Researcher: The surface this nanobody covers is a mostly helical, largely hydrophobic face of a DUF2513 domain-containing protein from Negativicutes.

Target: MKRNLDLIRNMLLLIEANDKPSGMDSSAFTGLNPDSDIIDYHLYLLADSGYIDYLEVNTIGHFYPQIIVNWMTNAGCDYLDAVRSASIWETTKDKLSAVGGQASLDIVKAVAEHLALSVLGI

Starting nanobody: QVQLQESGGGLVQAGGSLRLSCAASGSISDSFFTGWYRQAPGKQRELVAAIIVGDYIYYANSVKGRFTISRDNAANTVYLQMNSLKPEDTAVYYCNVETVLRGLDFADYWGQGTQVTVSS

Predicted complex (target, then binder):
């Protein structure tokens, strides 16, 4: 399963919008994608990247571990801040399209931050 | 305005090596994108290798393990080391530098190209 960069960004936005994010599981994200395996995989990616603090539940019969969100970490906040602007986000995706969309989240963040600095004139 | 000048192209036998250089008239250390494209006759221009902001390096699948891109910021020069050359690598190679300006405006600079010909 490939990383969906739009889904990662939208999941972080949804977590941020929740005043009490503790307890969010795959069901909280069905509006973004109805396939729970896709959501569970991306929750795992957020956890593995250190973008969320979480509880992992050992779940028999699931393809991916069940991740329950506690809160977004500082690293998650920094990533989301870098990719928040729609214009920066669309430009970031456009400029990375030539590299096949397999750029690591660190590269996505670095590109978005560089573009954000250009908007500020720094 | 940044001006780019490629050099190092030529005729080489299959299995041989060439090193392309791209000298820039100004600093390229803060470039958003620095890369090499190639265009064979009758084909579309394709990205071969690039250095992206944050020092991320890209290679096209057709050249991975054979080509190496590097940059010397003090010399304002980008290199493409091409090893194990194949007749399919025959093309005009172009240096490209892209910088981001204020407000997400981009400046896009190209060299004139250097011919690489690989004989069997």
């Amino acid at each position: 399963m490939k990383r969906n960069l739009d889904l990662i960004r939208n999941m972080l936005l949804l977590i941020e919008a929740n005043d009490k994010p503790s307890g969010m599981d795959s069901s909280a994200f069905t509006g973004l994608n109805p396939d729970s395996d896709i959501i569970d995989y991306h929750l795992y990616l957020l956890a593995d990247s250190g973008y969320i603090d979480y509880l992992e539940v050992n779940t028999i019969g699931h393809f991916y571990p069940q991740i329950i969100v506690n809160w977004m970490t500082n690293a998650g906040c920094d990533y989301l801040d870098a990719v928040r602007s729609a214009s920066i986000w669309e430009t970031t995706k456009d400029k990375l399209s030539a590299v096949g969309g397999q750029a690591s989240l660190d590269i996505v963040k670095a590109v978005a931050e560089h573009l954000a600095l250009s908007v500020l004139g720094i | 305005q940044v001006q780019l000048q490629e050099s190092g192209g030529g005729l080489v036998q299959a299995g041989g090596s060439l090193r392309l250089s791209c000298a820039a008239s100004g600093s390229i250390s803060d470039s958003f994108f620095t890369g090499w494209y190639r265009q064979a006759p009758g084909k579309q221009r394709e990205l071969v290798a690039a250095i992206i902001v944050g020092d991320y390096i890209y290679y096209a699948n057709s050249v991975k393990g054979r080509f190496t891109i590097s940059r010397d910021n003090a010399a304002n020069t980008v290199y493409l080391q091409m090893n194990s050359l194949k007749p399919e690598d025959t093309a005009v190679y172009y240096c490209n530098v892209e910088t981001v300006l204020r407000g997400l405006d981009f400046a896009d600079y190209w060299g004139q190209g250097t011919q690489v010909t690989v004989s069997s």

Modeller: Every structure and outcome here is computed, not measured. Numbering runs sequentially along each chain, without an antibody scheme. Each step modifies the reference, the best design so far.

Researcher: In CDR3, Leu104 lies against target Ser87, Ile88, Leu115 and Val119, and Phe106 against target Thr91, Lys95 and Leu115. Does L104P with F106Y bind worse?

Modeller: Yes, predicted binding is far worse, with no reliable placement. Proline may distort the loop, or tyrosine's hydroxyl may resist burial.

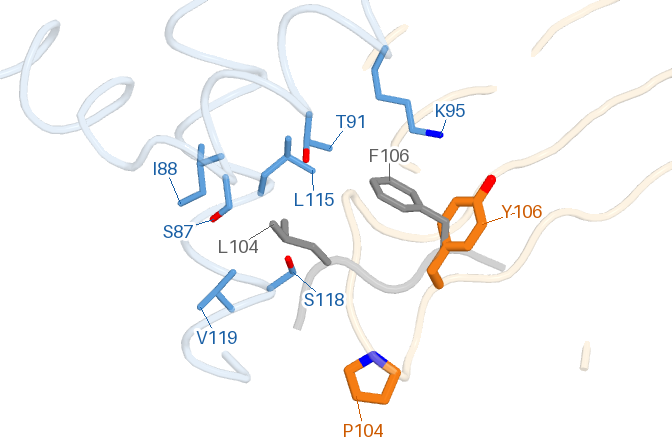
L104P and F106Y on the earlier pose, with old side chains gray, new ones orange and target residues, including Ile88 and Leu115, blue. In every panel, a dashed line is a polar contact in that particular model; the text follows the consensus of the predictions, so the two can differ.

Researcher: CDR1's Phe32 touches target Lys95, Val111, His114 and Leu115. How does F32H, with L104W at that same CDR3 leucine, alter recognition?

Modeller: Modelled recognition worsens sharply, leaving the contacts uncertain. Histidine may be too polar here, or tryptophan too bulky.

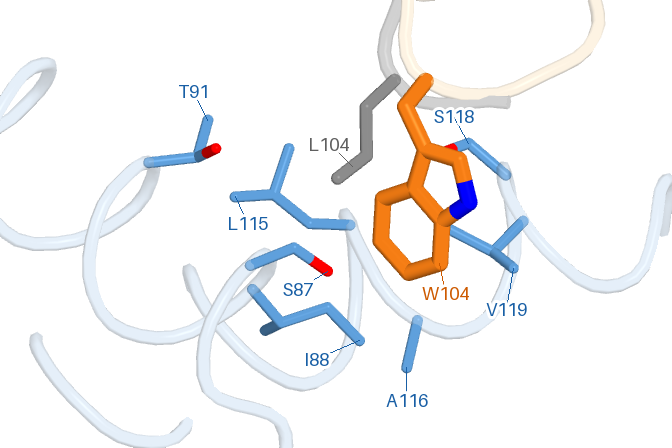
L104W on the earlier pose, near target Ile88, Leu115 and Val119.

Researcher: CDR2's Val53 meets target Val111 and His114. Would V53Y with L104E disrupt binding?

Modeller: Yes, severely: no convincing complex is predicted. Tyrosine could crowd the helix, and glutamate would put charge into leucine's hydrophobic site.

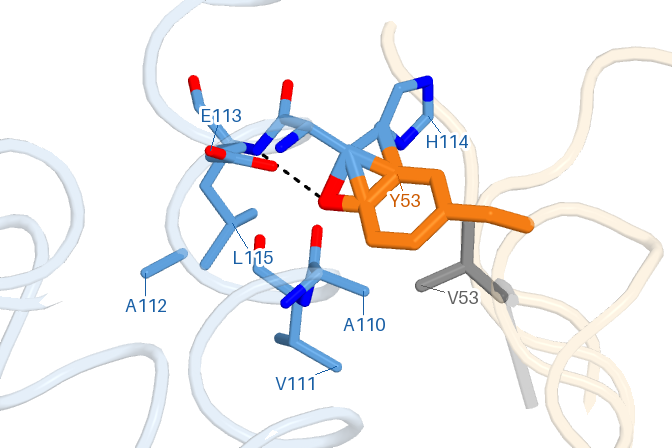
V53Y beside target Ala110, Val111 and His114.

Researcher: CDR1's Asp30 only grazes target His114. Is D30I with F32H worse than the reference?

Modeller: Yes, much worse in the prediction, with no dependable pose. Both F32H pairs fail, casting suspicion on histidine without isolating it.

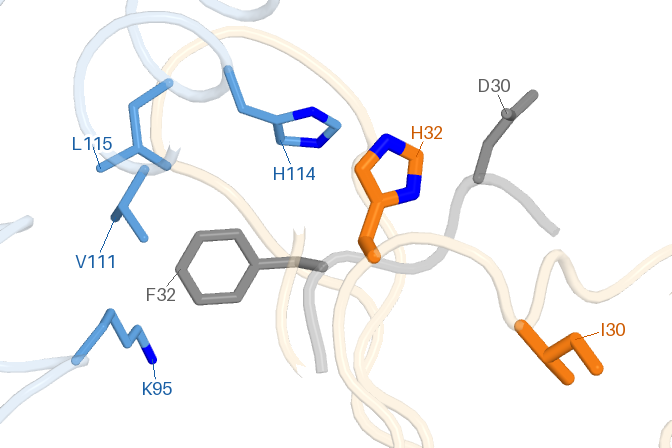
F32H and D30I on the earlier pose, with target Val111 and His114.

Researcher: CDR3's Glu98 forms a salt bridge with target Lys95, which binder Phe106 also touches. What do E98H and F106E do to recognition?

Modeller: Predicted recognition falls steeply, and the interface is unresolved. Losing both the charge pair and the ring around that lysine is a plausible cause.

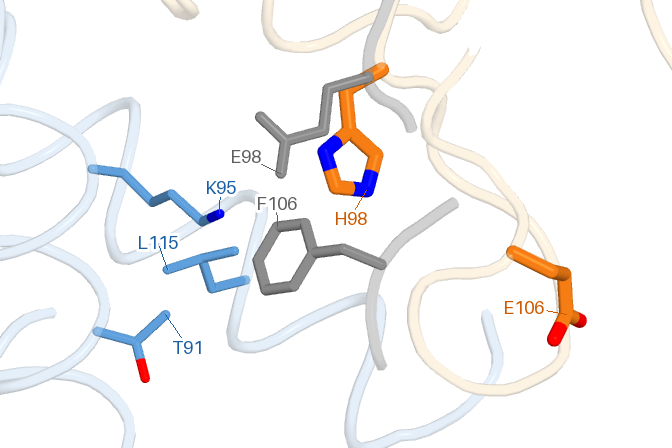
F106E and E98H on the earlier pose, with target Thr91, Lys95 and Leu115.

Researcher: CDR2's Tyr56 rests on target Val99 and Ile107. Would Y56R, with F32Y in CDR1, disrupt binding?

Modeller: Yes, computed binding suffers greatly, with no trustworthy arrangement. Both substitutions add polarity at mostly nonpolar contacts, which may be costly.

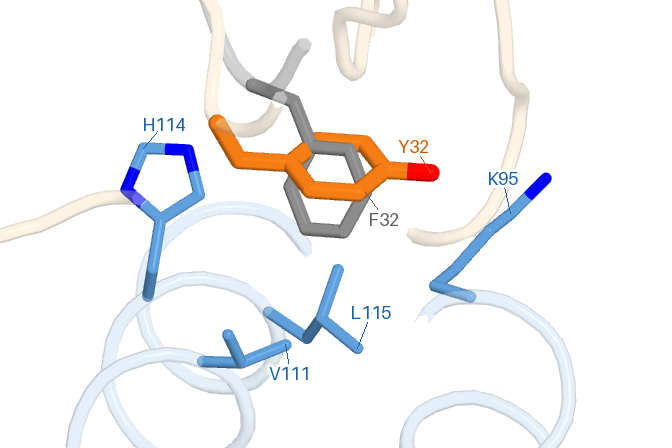
F32Y near target Lys95, Val111, His114 and Leu115.

Researcher: CDR2's Tyr58 touches target Val99. Is Y58W, with F32L in CDR1, worse at binding?

Modeller: No, it is predicted to be better and becomes the reference. Trp58 keeps target Val99, while Leu32 keeps target Lys95, Val111 and His114 but loses Leu115. Binder Phe33, Ile52 and Val53 gain target Lys95, Ile107 and Ala110, respectively. A smaller nonpolar residue at 32 may let the loops settle closer, though tryptophan could also be responsible.

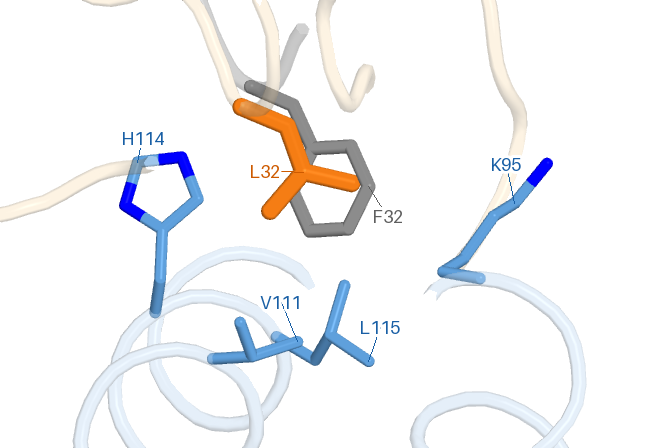
F32L among target Lys95, Val111, His114 and Leu115.

Researcher: CDR3's Gly103 hydrogen-bonds to target Ser118, backbone to backbone, and binder Phe106 retains its original partners. How do G103A and F106V alter recognition?

Modeller: It worsens greatly in the model. Ala103 merely brushes target Ser118 and Val119, Val106 keeps only target Lys95, and binder Glu98 stops packing against that lysine. Valine probably cannot fill the ring's space, and the lost hydrogen bond may add to the cost.

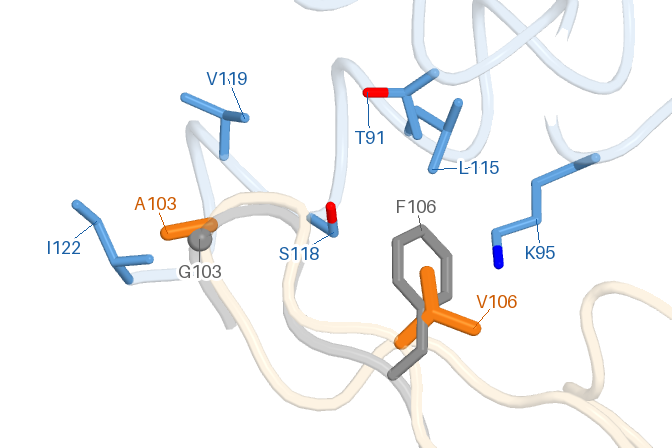
F106V and G103A with target Thr91, Lys95, Leu115 and Ser118.

Researcher: Binder Tyr56 now sits against target Asp106, Ile107 and Ala110. Would Y56E with F106G disrupt binding?

Modeller: Yes, heavy disruption is expected, and no credible pose emerges. Glutamate may repel target Asp106, while glycine removes the ring altogether.

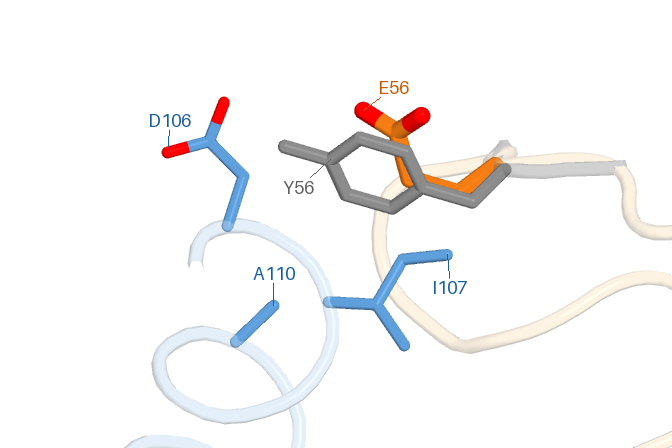
Y56E beside target Asp106, Ile107 and Ala110.

Researcher: D30Y and F106L replace the aspartate near target His114 and the ring on target Thr91, Lys95 and Leu115. Is binding worse?

Modeller: Yes, far worse, as modelled. Tyr30 only skims target His114, and Leu106 scarcely reaches target Thr91 and Leu115. Binder Gly103 gains a hydrogen bond to target Ser118, but binder Val100 loses target His114. Hydrophobicity alone seems insufficient at 106.

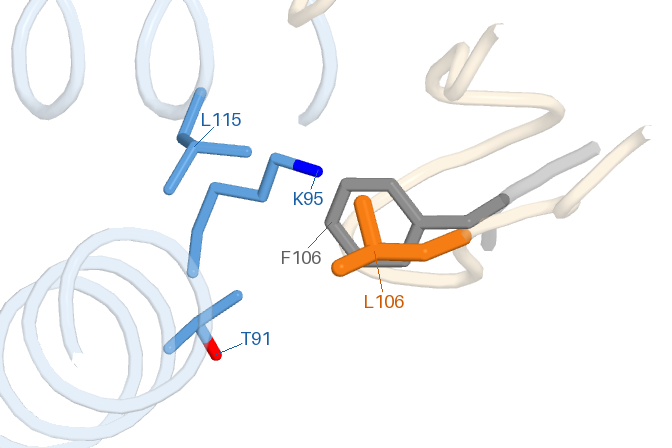
F106L near target Thr91, Lys95 and Leu115.

Researcher: CDR3's Val100 contacts target His114, Leu115 and Ser118, the serine bonded to binder Gly103. How do V100T and G103F affect recognition?

Modeller: Predicted recognition is about unchanged, so the reference stays. Thr100 hydrogen-bonds to target His114 but loses Leu115. Phe103 keeps the backbone bond and reaches target Gly121, and the loop adds bonds to target Ser118. These gains may merely offset lost packing and displaced water.

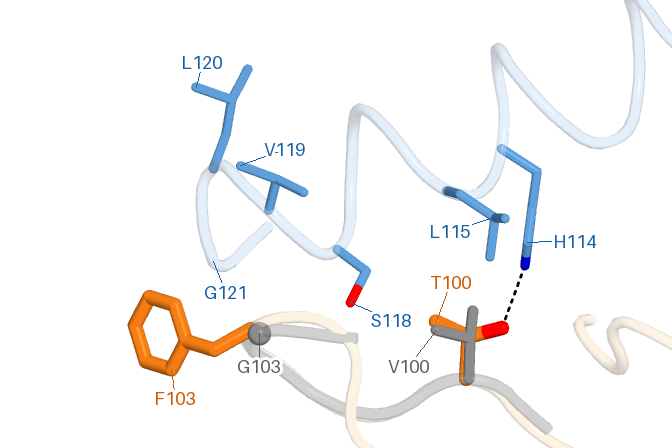
V100T and G103F with target His114, Ser118 and Gly121.

Researcher: Binder Glu98 packs and pairs with target Lys95, while CDR3's Arg102 grazes target Ser118 and Gly121. Would E98D with R102S disrupt binding?

Modeller: No, predicted binding improves, and both carry forward. Asp98 keeps the salt bridge without the packing, and Ser102 brushes target Ser118. Binder Trp58 and Gly103 gain hydrogen bonds to target Gln102 and Ser118, respectively, while binder Val100 loses target His114 and Leu115. The shorter acid may reseat the nanobody, but either substitution could contribute.

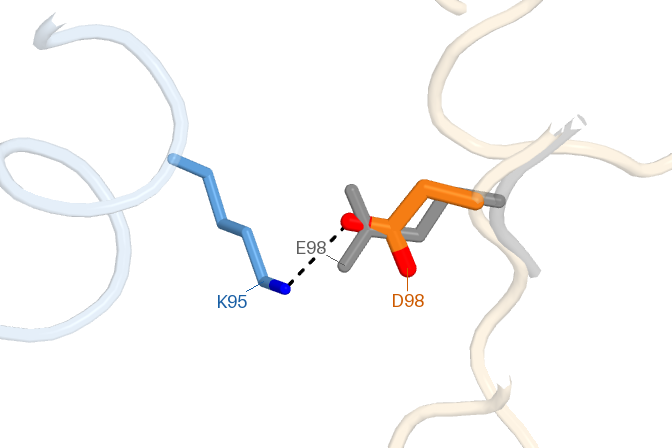
E98D beside target Lys95.

Researcher: In CDR2, Ile52 touches target Ile107, and Ile57 has no consistent partner. Is I52Y with I57L worse at binding?

Modeller: No, computed binding is better, making this the reference. Tyr52 spans target Leu96 and Ile107, while Leu57 just grazes the latter. Binder Trp58's hydrogen bond shifts to target Gln102's backbone, and binder Leu104 loses target Ser87. Tyrosine's wider hydrophobic reach is a likely contributor, though not isolated.

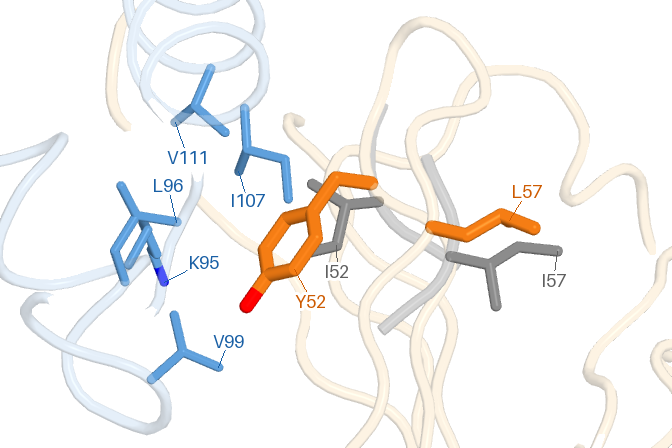
I52Y and I57L with target Leu96, Val99 and Ile107.

Researcher: Binder Val53 meets target Ala110, Val111 and His114, and binder Trp58 covers target Val99 and Gln102. How do V53F and W58F alter recognition?

Modeller: Modelled recognition is far poorer. Phe53 retains only target His114, while Phe58 preserves the packing but loses the hydrogen bond. Binder Leu32 also loses a regained contact with target Leu115. Excess bulk at 53 or the missing indole NH could explain it.

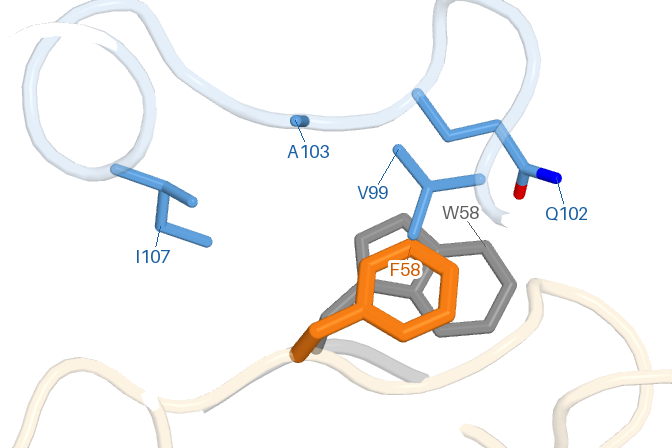
W58F near target Val99, Gln102 and Ile107.

Researcher: Would V53M at that same valine, with D98L at the salt bridge to target Lys95, disrupt binding?

Modeller: Yes, the predicted loss is large, with no reliable placement. Leucine cannot pair with lysine's charge, and methionine may be too long.

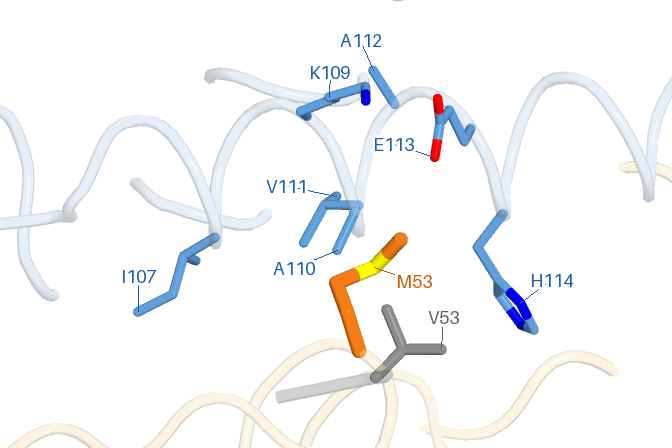
V53M on the earlier pose, beside target Ala110, Val111 and His114.

Researcher: Which design is best overall?

Modeller: The one carrying F32L, I52Y, I57L, Y58W, E98D and R102S. It has a confidently modelled interface and is predicted to bind far better than the start.

Its sequence: QVQLQESGGGLVQAGGSLRLSCAASGSISDSLFTGWYRQAPGKQRELVAAIYVGDYLWYANSVKGRFTISRDNAANTVYLQMNSLKPEDTAVYYCNVDTVLSGLDFADYWGQGTQVTVSS

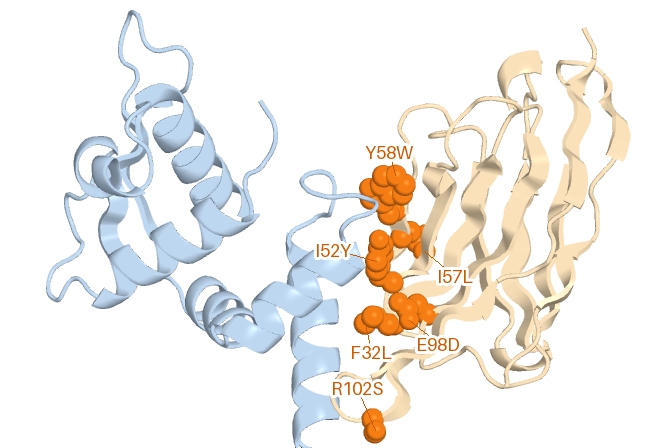
The final complex, with the target pale blue, the binder pale orange and substituted side chains as orange spheres.

Researcher: What does this target want from a binder?

Modeller: The predictions favor closely fitted hydrophobic side chains with a few polar anchors, although paired substitutions leave individual effects uncertain. In CDR1 and CDR2, that means leucine at 32 and compact valine at 53 against target Val111, tyrosines at 52 and 56 around target Ile107, and tryptophan at 58 bonding to target Gln102. In CDR3, it means an acid at 98 for target Lys95, a backbone at 103 that bonds to target Ser118, and Leu104 and Phe106 around target Leu115.

They disfavor added polarity at 32, bulk at 53, charge at 56, losing the acid at 98, and every replacement tried at 104 or 106.